User: The target is a DUF7344 domain-containing protein.

Target sequence: MTQPTQDGTRPYLGKEHLTESEYHGVLAAERRRITLRILAELTETVELNDLATIVSKREDKGVDPEHIALTLHHTHLPKMSDIGVINYDPDTTRVELHP

Starting minibinder: MTTREVLETLSTGELLDIVERHEYYVRNGKKPPSPDAREVAAMALEVYDAQMAAKRKAAGISNQ

Modelled complex:
Amino acid sequence: MTQPTQDGTRPYLGKEHLTESEYHGVLAAERRRITLRILAELTETVELNDLATIVSKREDKGVDPEHIALTLHHTHLPKMSDIGVINYDPDTTRVELHP
Amino acid sequence: MTTREVLETLSTGELLDIVERHEYYVRNGKKPPSPDAREVAAMALEVYDAQMAAKRKAAGISNQ
Repeated sequence: MTQPTQDGTRPYLGKEHLTESEYHGVLAAERRRITLRILAELTETVELNDLATIVSKREDKGVDPEHIALTLHHTHLPKMSDIGVINYDPDTTRVELHP
Repeated sequence: MTTREVLETLSTGELLDIVERHEYYVRNGKKPPSPDAREVAAMALEVYDAQMAAKRKAAGISNQ
């Protein structure tokens, strides 16, 4: 268990210094931020592949939706669901924003 | 496209992210998000290893 350290720092992702592991996490966080923004714009559940298509267009980097869907399914959506910001049903691949 | 074909389009970092996320589930005794997660992580690692081998070969480091 990560215990709260002594004061002095805010132990969240606001640090300027990044290791390679933290740098990778920041890159993943960008796609998560885009995904959250899209989900906030939608008022209904959305299927993973439809979401990936929208993310692909929003990122506008020529990345295929299938590439994005695979990363959403196996890393991003589970991470976001674990912290309670979304509901993700991996069996039906339906996604919605938590209130 | 097949799952392997999609994985082959990912960067080295994205492949590692998939592998590390699965290891997190195993290490912490958590259920993976899908029944295919173990298979996908195994394929991601294979693709990662192939990418690294290709990079070493291009750099002249490979032990062929």

Advisor: Every structure and every change in binding described here is a prediction, not a measurement.

User: What does P33D/V40H do to the starting binder?

Advisor: It ranks lower. The edits put an acid in place of a rigid loop proline and a polar ring in place of a small hydrophobic side chain in the third helix. Neither this design nor the start docks in a reliable position, so contacts cannot explain the drop. The start remains the working design.

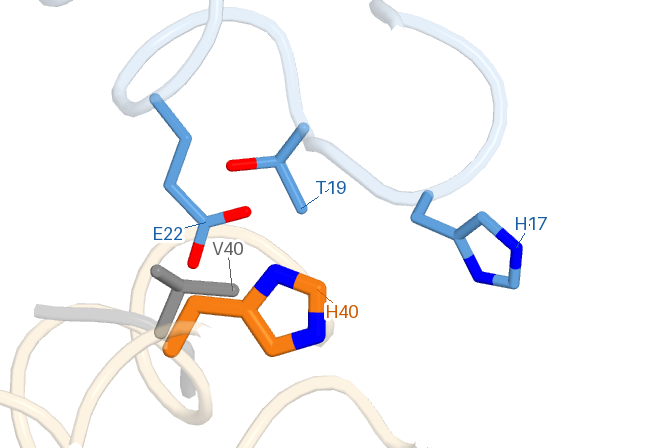
V40H near target H17, T19 and E22, with the old binder laid onto the new pose, the old side chain in gray, the new one in orange and target residues in blue. In every panel, a dashed line is a polar contact in that particular model; the text follows the consensus of the predictions, so the two can differ.

User: How about T12D/D17E, both in the second helix?

Advisor: Computed binding stays about level. There are now contacts to describe: binder E17, one carbon longer than the aspartate, forms salt bridges with target R32 and K79 and rests against target T75. Binder D12 finds no lasting partner. Those plausible charge pairs bring no overall gain, and neither edit is kept.

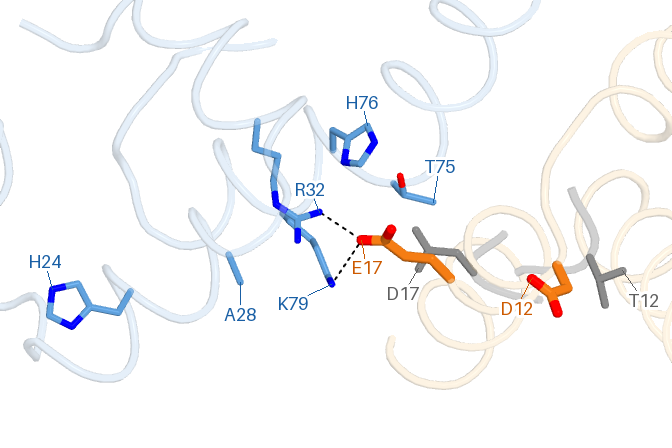
T12D/D17E with target H24, A28, R32, T75, H76 and K79.

User: And I18Y, in the same helix?

Advisor: It scores below the working design. A branched hydrophobic side chain becomes a larger aromatic one, but the binder's placement is uncertain with either, so the cause is unclear.

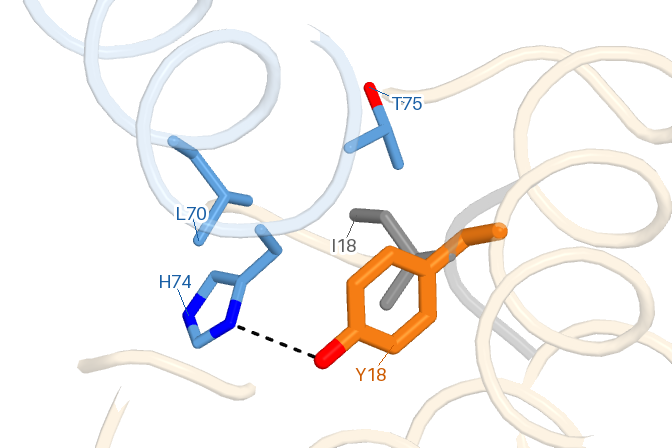
I18Y with target L70, H74 and T75.

User: What happens with K30F, in the loop after the second helix?

Advisor: Computed binding goes down. The edit trades a flexible, positive side chain for a hydrophobic ring, and yields no trustworthy arrangement on the target from which to read contacts.

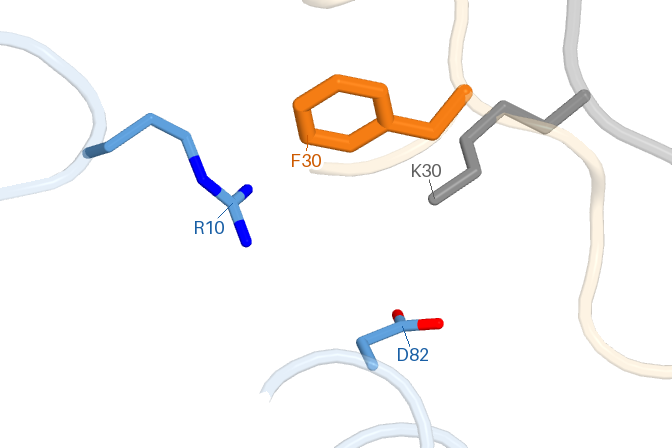
K30F with target R10 and D82.

User: What about K30S at that position?

Advisor: This comes out behind in the prediction too, again without a settled pose. A large hydrophobic replacement and a small polar one both lose, which suggests that the lysine's charge or reach is useful. K30 stays.

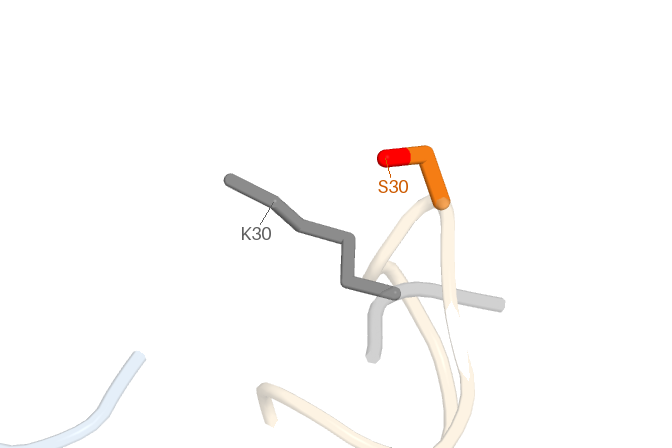
K30S, with the old binder laid onto the new pose and no target residue near enough to draw.

User: How does R21K/A37E fare?

Advisor: It ranks below the working design. Binder position 21, in the second helix, keeps its positive charge but loses arginine's broad hydrogen-bonding tip, while position 37, in the third, gains an acid. The docking remains uncertain, and the effects of the two edits cannot be separated.

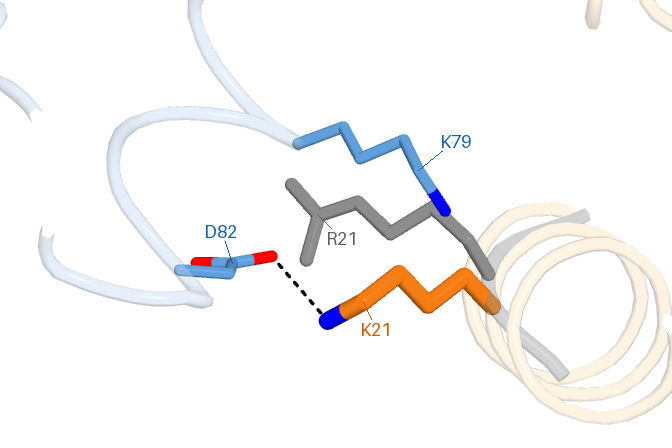
R21K near target K79 and D82, with the old binder laid onto the new pose.

User: What does V40R do?

Advisor: Computed binding falls. A long, charged side chain replaces the compact valine, and the binder still has no dependable position. Both designs with a polar residue here have lost, although the earlier one also carried P33D.

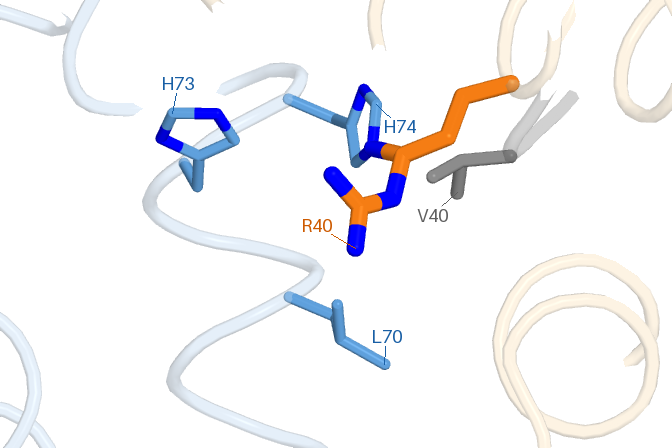
V40R with target L70, H73 and H74.

User: And D17L?

Advisor: It scores lower. Leucine is close to aspartate in shape but offers neither charge nor side-chain hydrogen bonds. That may matter here, though there are no reliable contacts to confirm it.

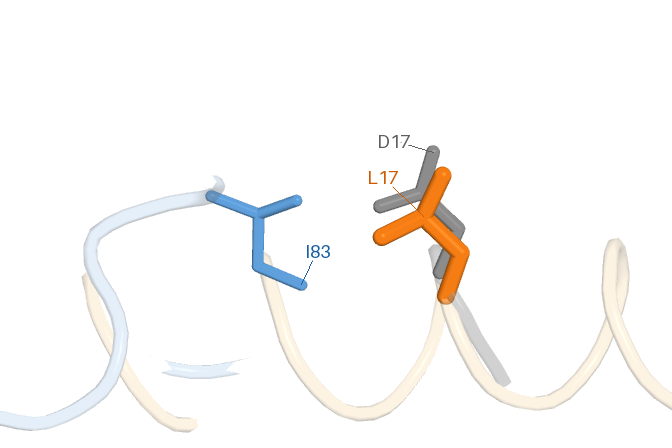
D17L near target I83, with the old binder laid onto the new pose.

User: What about D36A, just before the third helix?

Advisor: The prediction puts it behind the working design, which is still the start. Aspartate in such a spot often caps a helix, which alanine cannot do. That is only a possible reason, since the complex remains poorly defined.

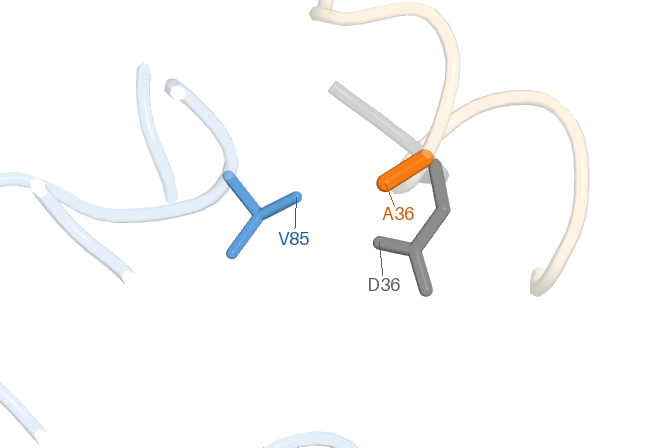
D36A near target V85, with the old binder laid onto the new pose.

User: How does L10M fare, in the loop between the first two helices?

Advisor: Computed binding goes up sharply. With leucine the binder had no settled position, and now it docks with M10 nestled against target H67, L70 and T71. Methionine is also hydrophobic, but it is longer, unbranched and more flexible, so it probably adapts better to this helical surface. This becomes the working design.

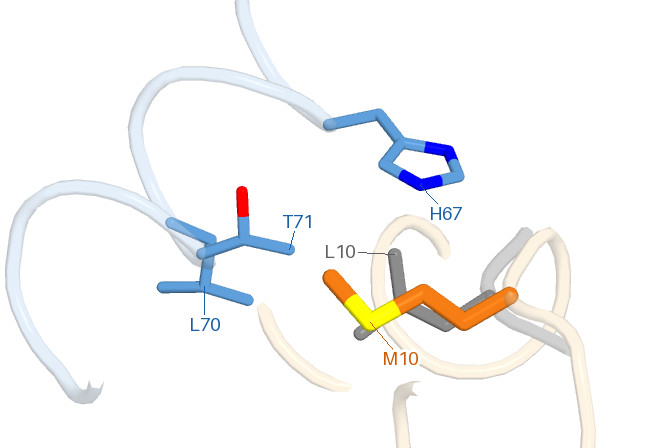
L10M with target H67, L70 and T71.

User: What does Y25R, in the second helix, do to that design?

Advisor: It ranks far lower. Binder Y25 only grazed target H74 and P78, and R25 only grazes target D82. Elsewhere, binder T12 gains a hydrogen bond to target E20, while the binder's G13 backbone and E14 engage target H24. These contacts do not explain so large a loss. Extra positive charge close to binder R21 may be unfavorable. The edit is dropped.

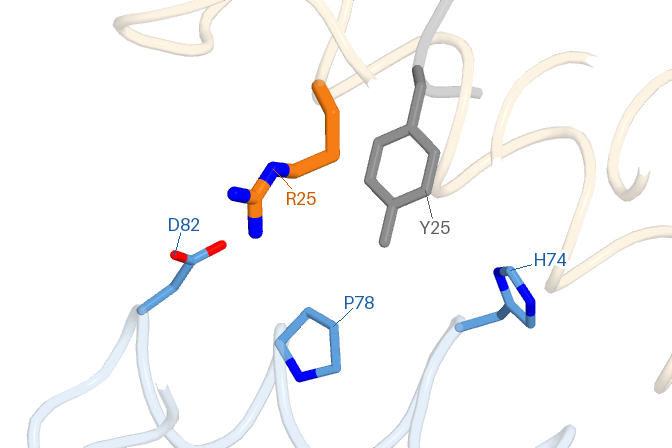
Y25R with target H74, P78 and D82.

User: And S34N/A37V?

Advisor: It scores far below the working design. Binder S34, in the loop before the third helix, lay against target H73 and hydrogen-bonded to it. The larger N34 loses that bond and merely brushes target H73 and P90. Binder position 37 has only slight contact with target H74, as alanine or valine. The lost bond is a plausible cause, but the edits were not tried separately.

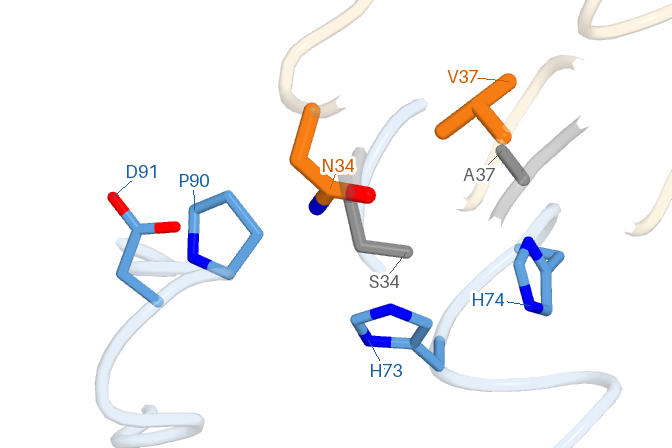
S34N/A37V with target H73, H74, P90 and D91.

User: What happens with R21G?

Advisor: It comes out ahead in the prediction. Binder R21 lay along target T75, P78 and K79 and formed a salt bridge with target D82. Glycine gives that up, making a backbone hydrogen bond to target T75 instead, and the pose shifts.

Binder E14 and D17 now meet target T71, and binder L16 meets target H24. Meanwhile binder L7, M10 and I18 lose their contacts with target L70, T71 and T75, respectively. Removing the side chain may let the helix settle differently, so the gain could belong to the whole rearrangement. The working design is now L10M/R21G.

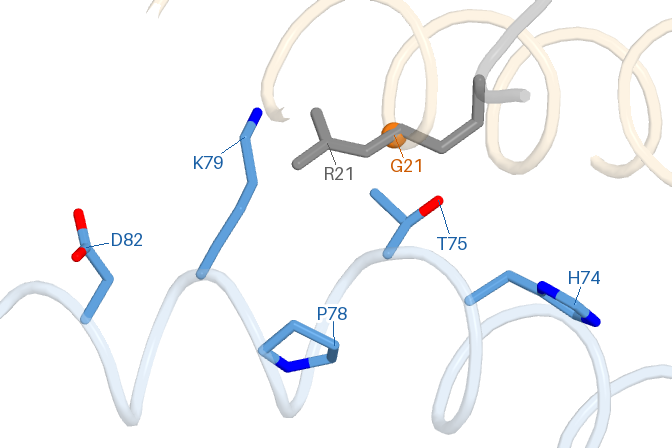
R21G with target H74, T75, P78, K79 and D82.

User: From there, how does G21R/Y25D fare?

Advisor: It ranks higher. The restored R21 again lies along target T75, P78 and K79 and pairs with target D82. In the glycine design, binder Y25 hydrogen-bonded to the backbone of target H74 and T75 and leaned on target P78, whereas D25 has no persistent target contact. Binder V6, L7 and M10 pick up target H67, L70 and T71, respectively, and the contacts gained in the previous shift disappear.

This design differs from the L10M design only by Y25D and ranks above it, so aspartate is favored over tyrosine when R21 is present. Its effect seems indirect. An acid one helical turn from R21 could steady that arginine or balance nearby positive charge, which would also fit the loss with Y25R. The working design becomes L10M/Y25D.

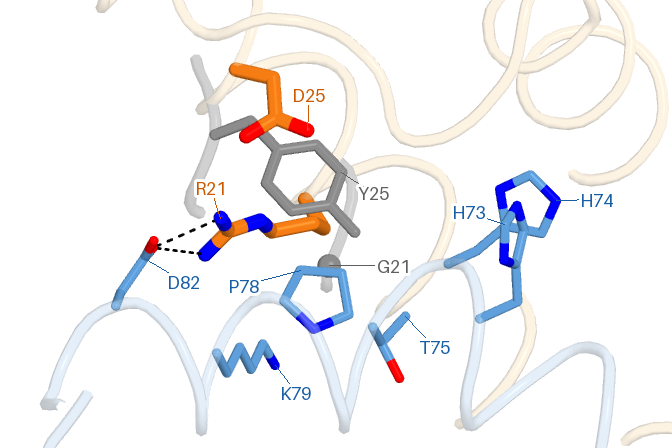
G21R/Y25D with target H73, H74, T75, P78, K79 and D82.

User: What about Y24H/V40K?

Advisor: Computed binding drops steeply. Binder Y24, in the second helix, made only glancing contact with target D82, while binder V40 sat against target H74. After the edits, the binder no longer docks reliably. A charged lysine may suit the face of that histidine poorly, in keeping with the earlier losses at position 40, but Y24H could also contribute. Neither edit is kept.

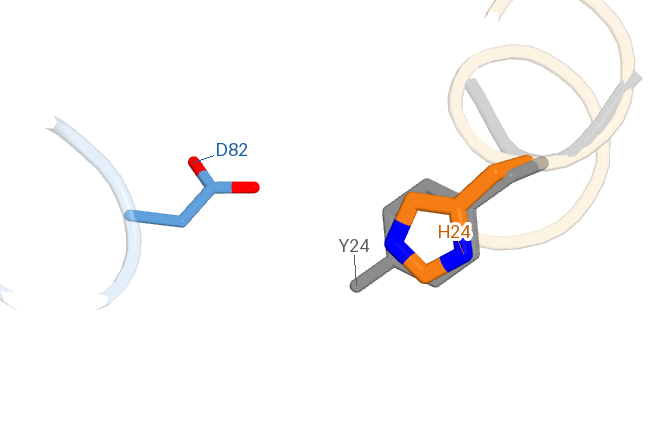
Y24H near target D82, with the variant laid onto the earlier design's pose.

User: And K55R, in the third helix?

Advisor: It ranks about even with the working design. Lysine and arginine both form a salt bridge with target E20, so either long, positive side chain appears to serve. K55 stays.

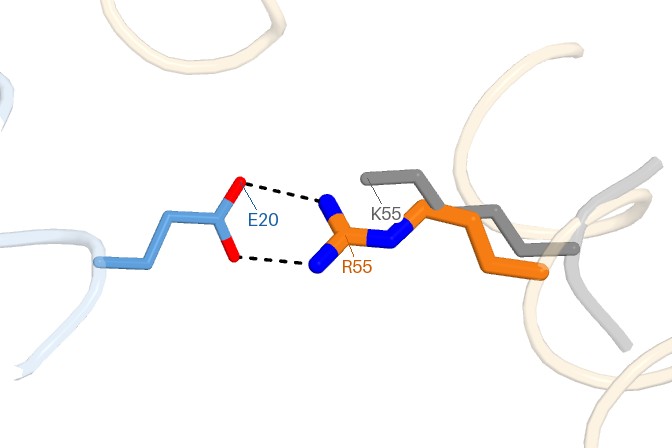
K55R with target E20.

User: What does R21M do?

Advisor: It falls far behind in the prediction. Binder M21 still lies against target T75 and K79, but loses the contact with target P78 and the salt bridge to target D82. A new salt bridge from binder D17 to target K79 does not make up the difference. Methionine seems to keep much of arginine's bulk without the benefit of its charge, whereas glycine removed the bulk and allowed another pose. R21 stays.

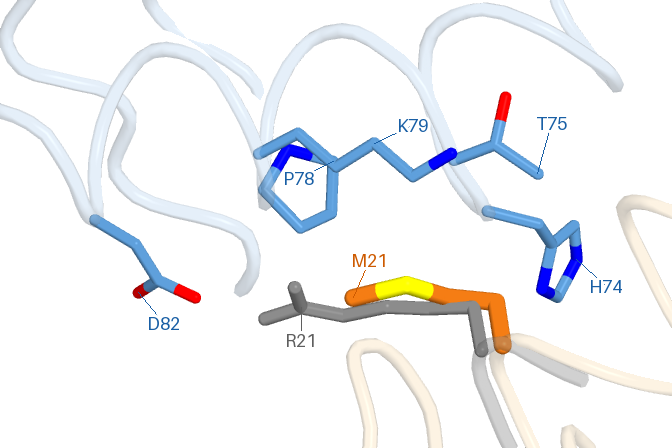
R21M with target H74, T75, P78, K79 and D82.

User: Which design is best overall?

Advisor: It is L10M/Y25D, whose computed binding is far above that of the start and whose interface is predicted with confidence.

Final sequence: MTTREVLETMSTGELLDIVERHEYDVRNGKKPPSPDAREVAAMALEVYDAQMAAKRKAAGISNQ

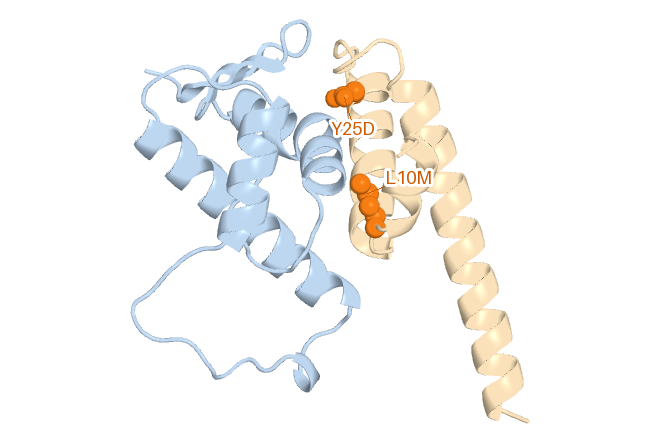
The whole final complex, with the target in pale blue, the binder in pale orange and the side chains that differ from the start as orange spheres.

User: What does this target want from a binder?

Advisor: The predictions favor hydrophobic packing along the target's helical stretch from E66 to T75. Flexible methionine at binder position 10 has the clearest support, covering target H67, L70 and T71 with V6 and L7 alongside. Binder I18 rests on target T75, and binder P33 and V40 on target H74.

Around that surface they favor matched polar groups. Binder R21 and K30 pair with target D82, binder K31 with target D91, binder E14 with target R31, and lysine or arginine at binder position 55 with target E20. The small binder S34 hydrogen-bonds to target H73. Further hydrogen bonds join binder T9 to target H67, binder T12 to target E20, and binder G13 and D17 to target H24. Many of these positions were never edited alone, so their individual worth is uncertain. At binder position 25, aspartate is favored alongside R21 despite having no steady target partner.

The predictions disfavor arginine at binder position 25 and methionine at 21 most clearly, though glycine at 21 can work in a shifted pose. They also weigh against leucine at 17, tyrosine at 18, losing the lysine at 30 or the aspartate at 36, and polar or positive side chains at 40. That evidence is weaker, because it comes from uncertain poses or paired edits, as does the case against enlarging S34.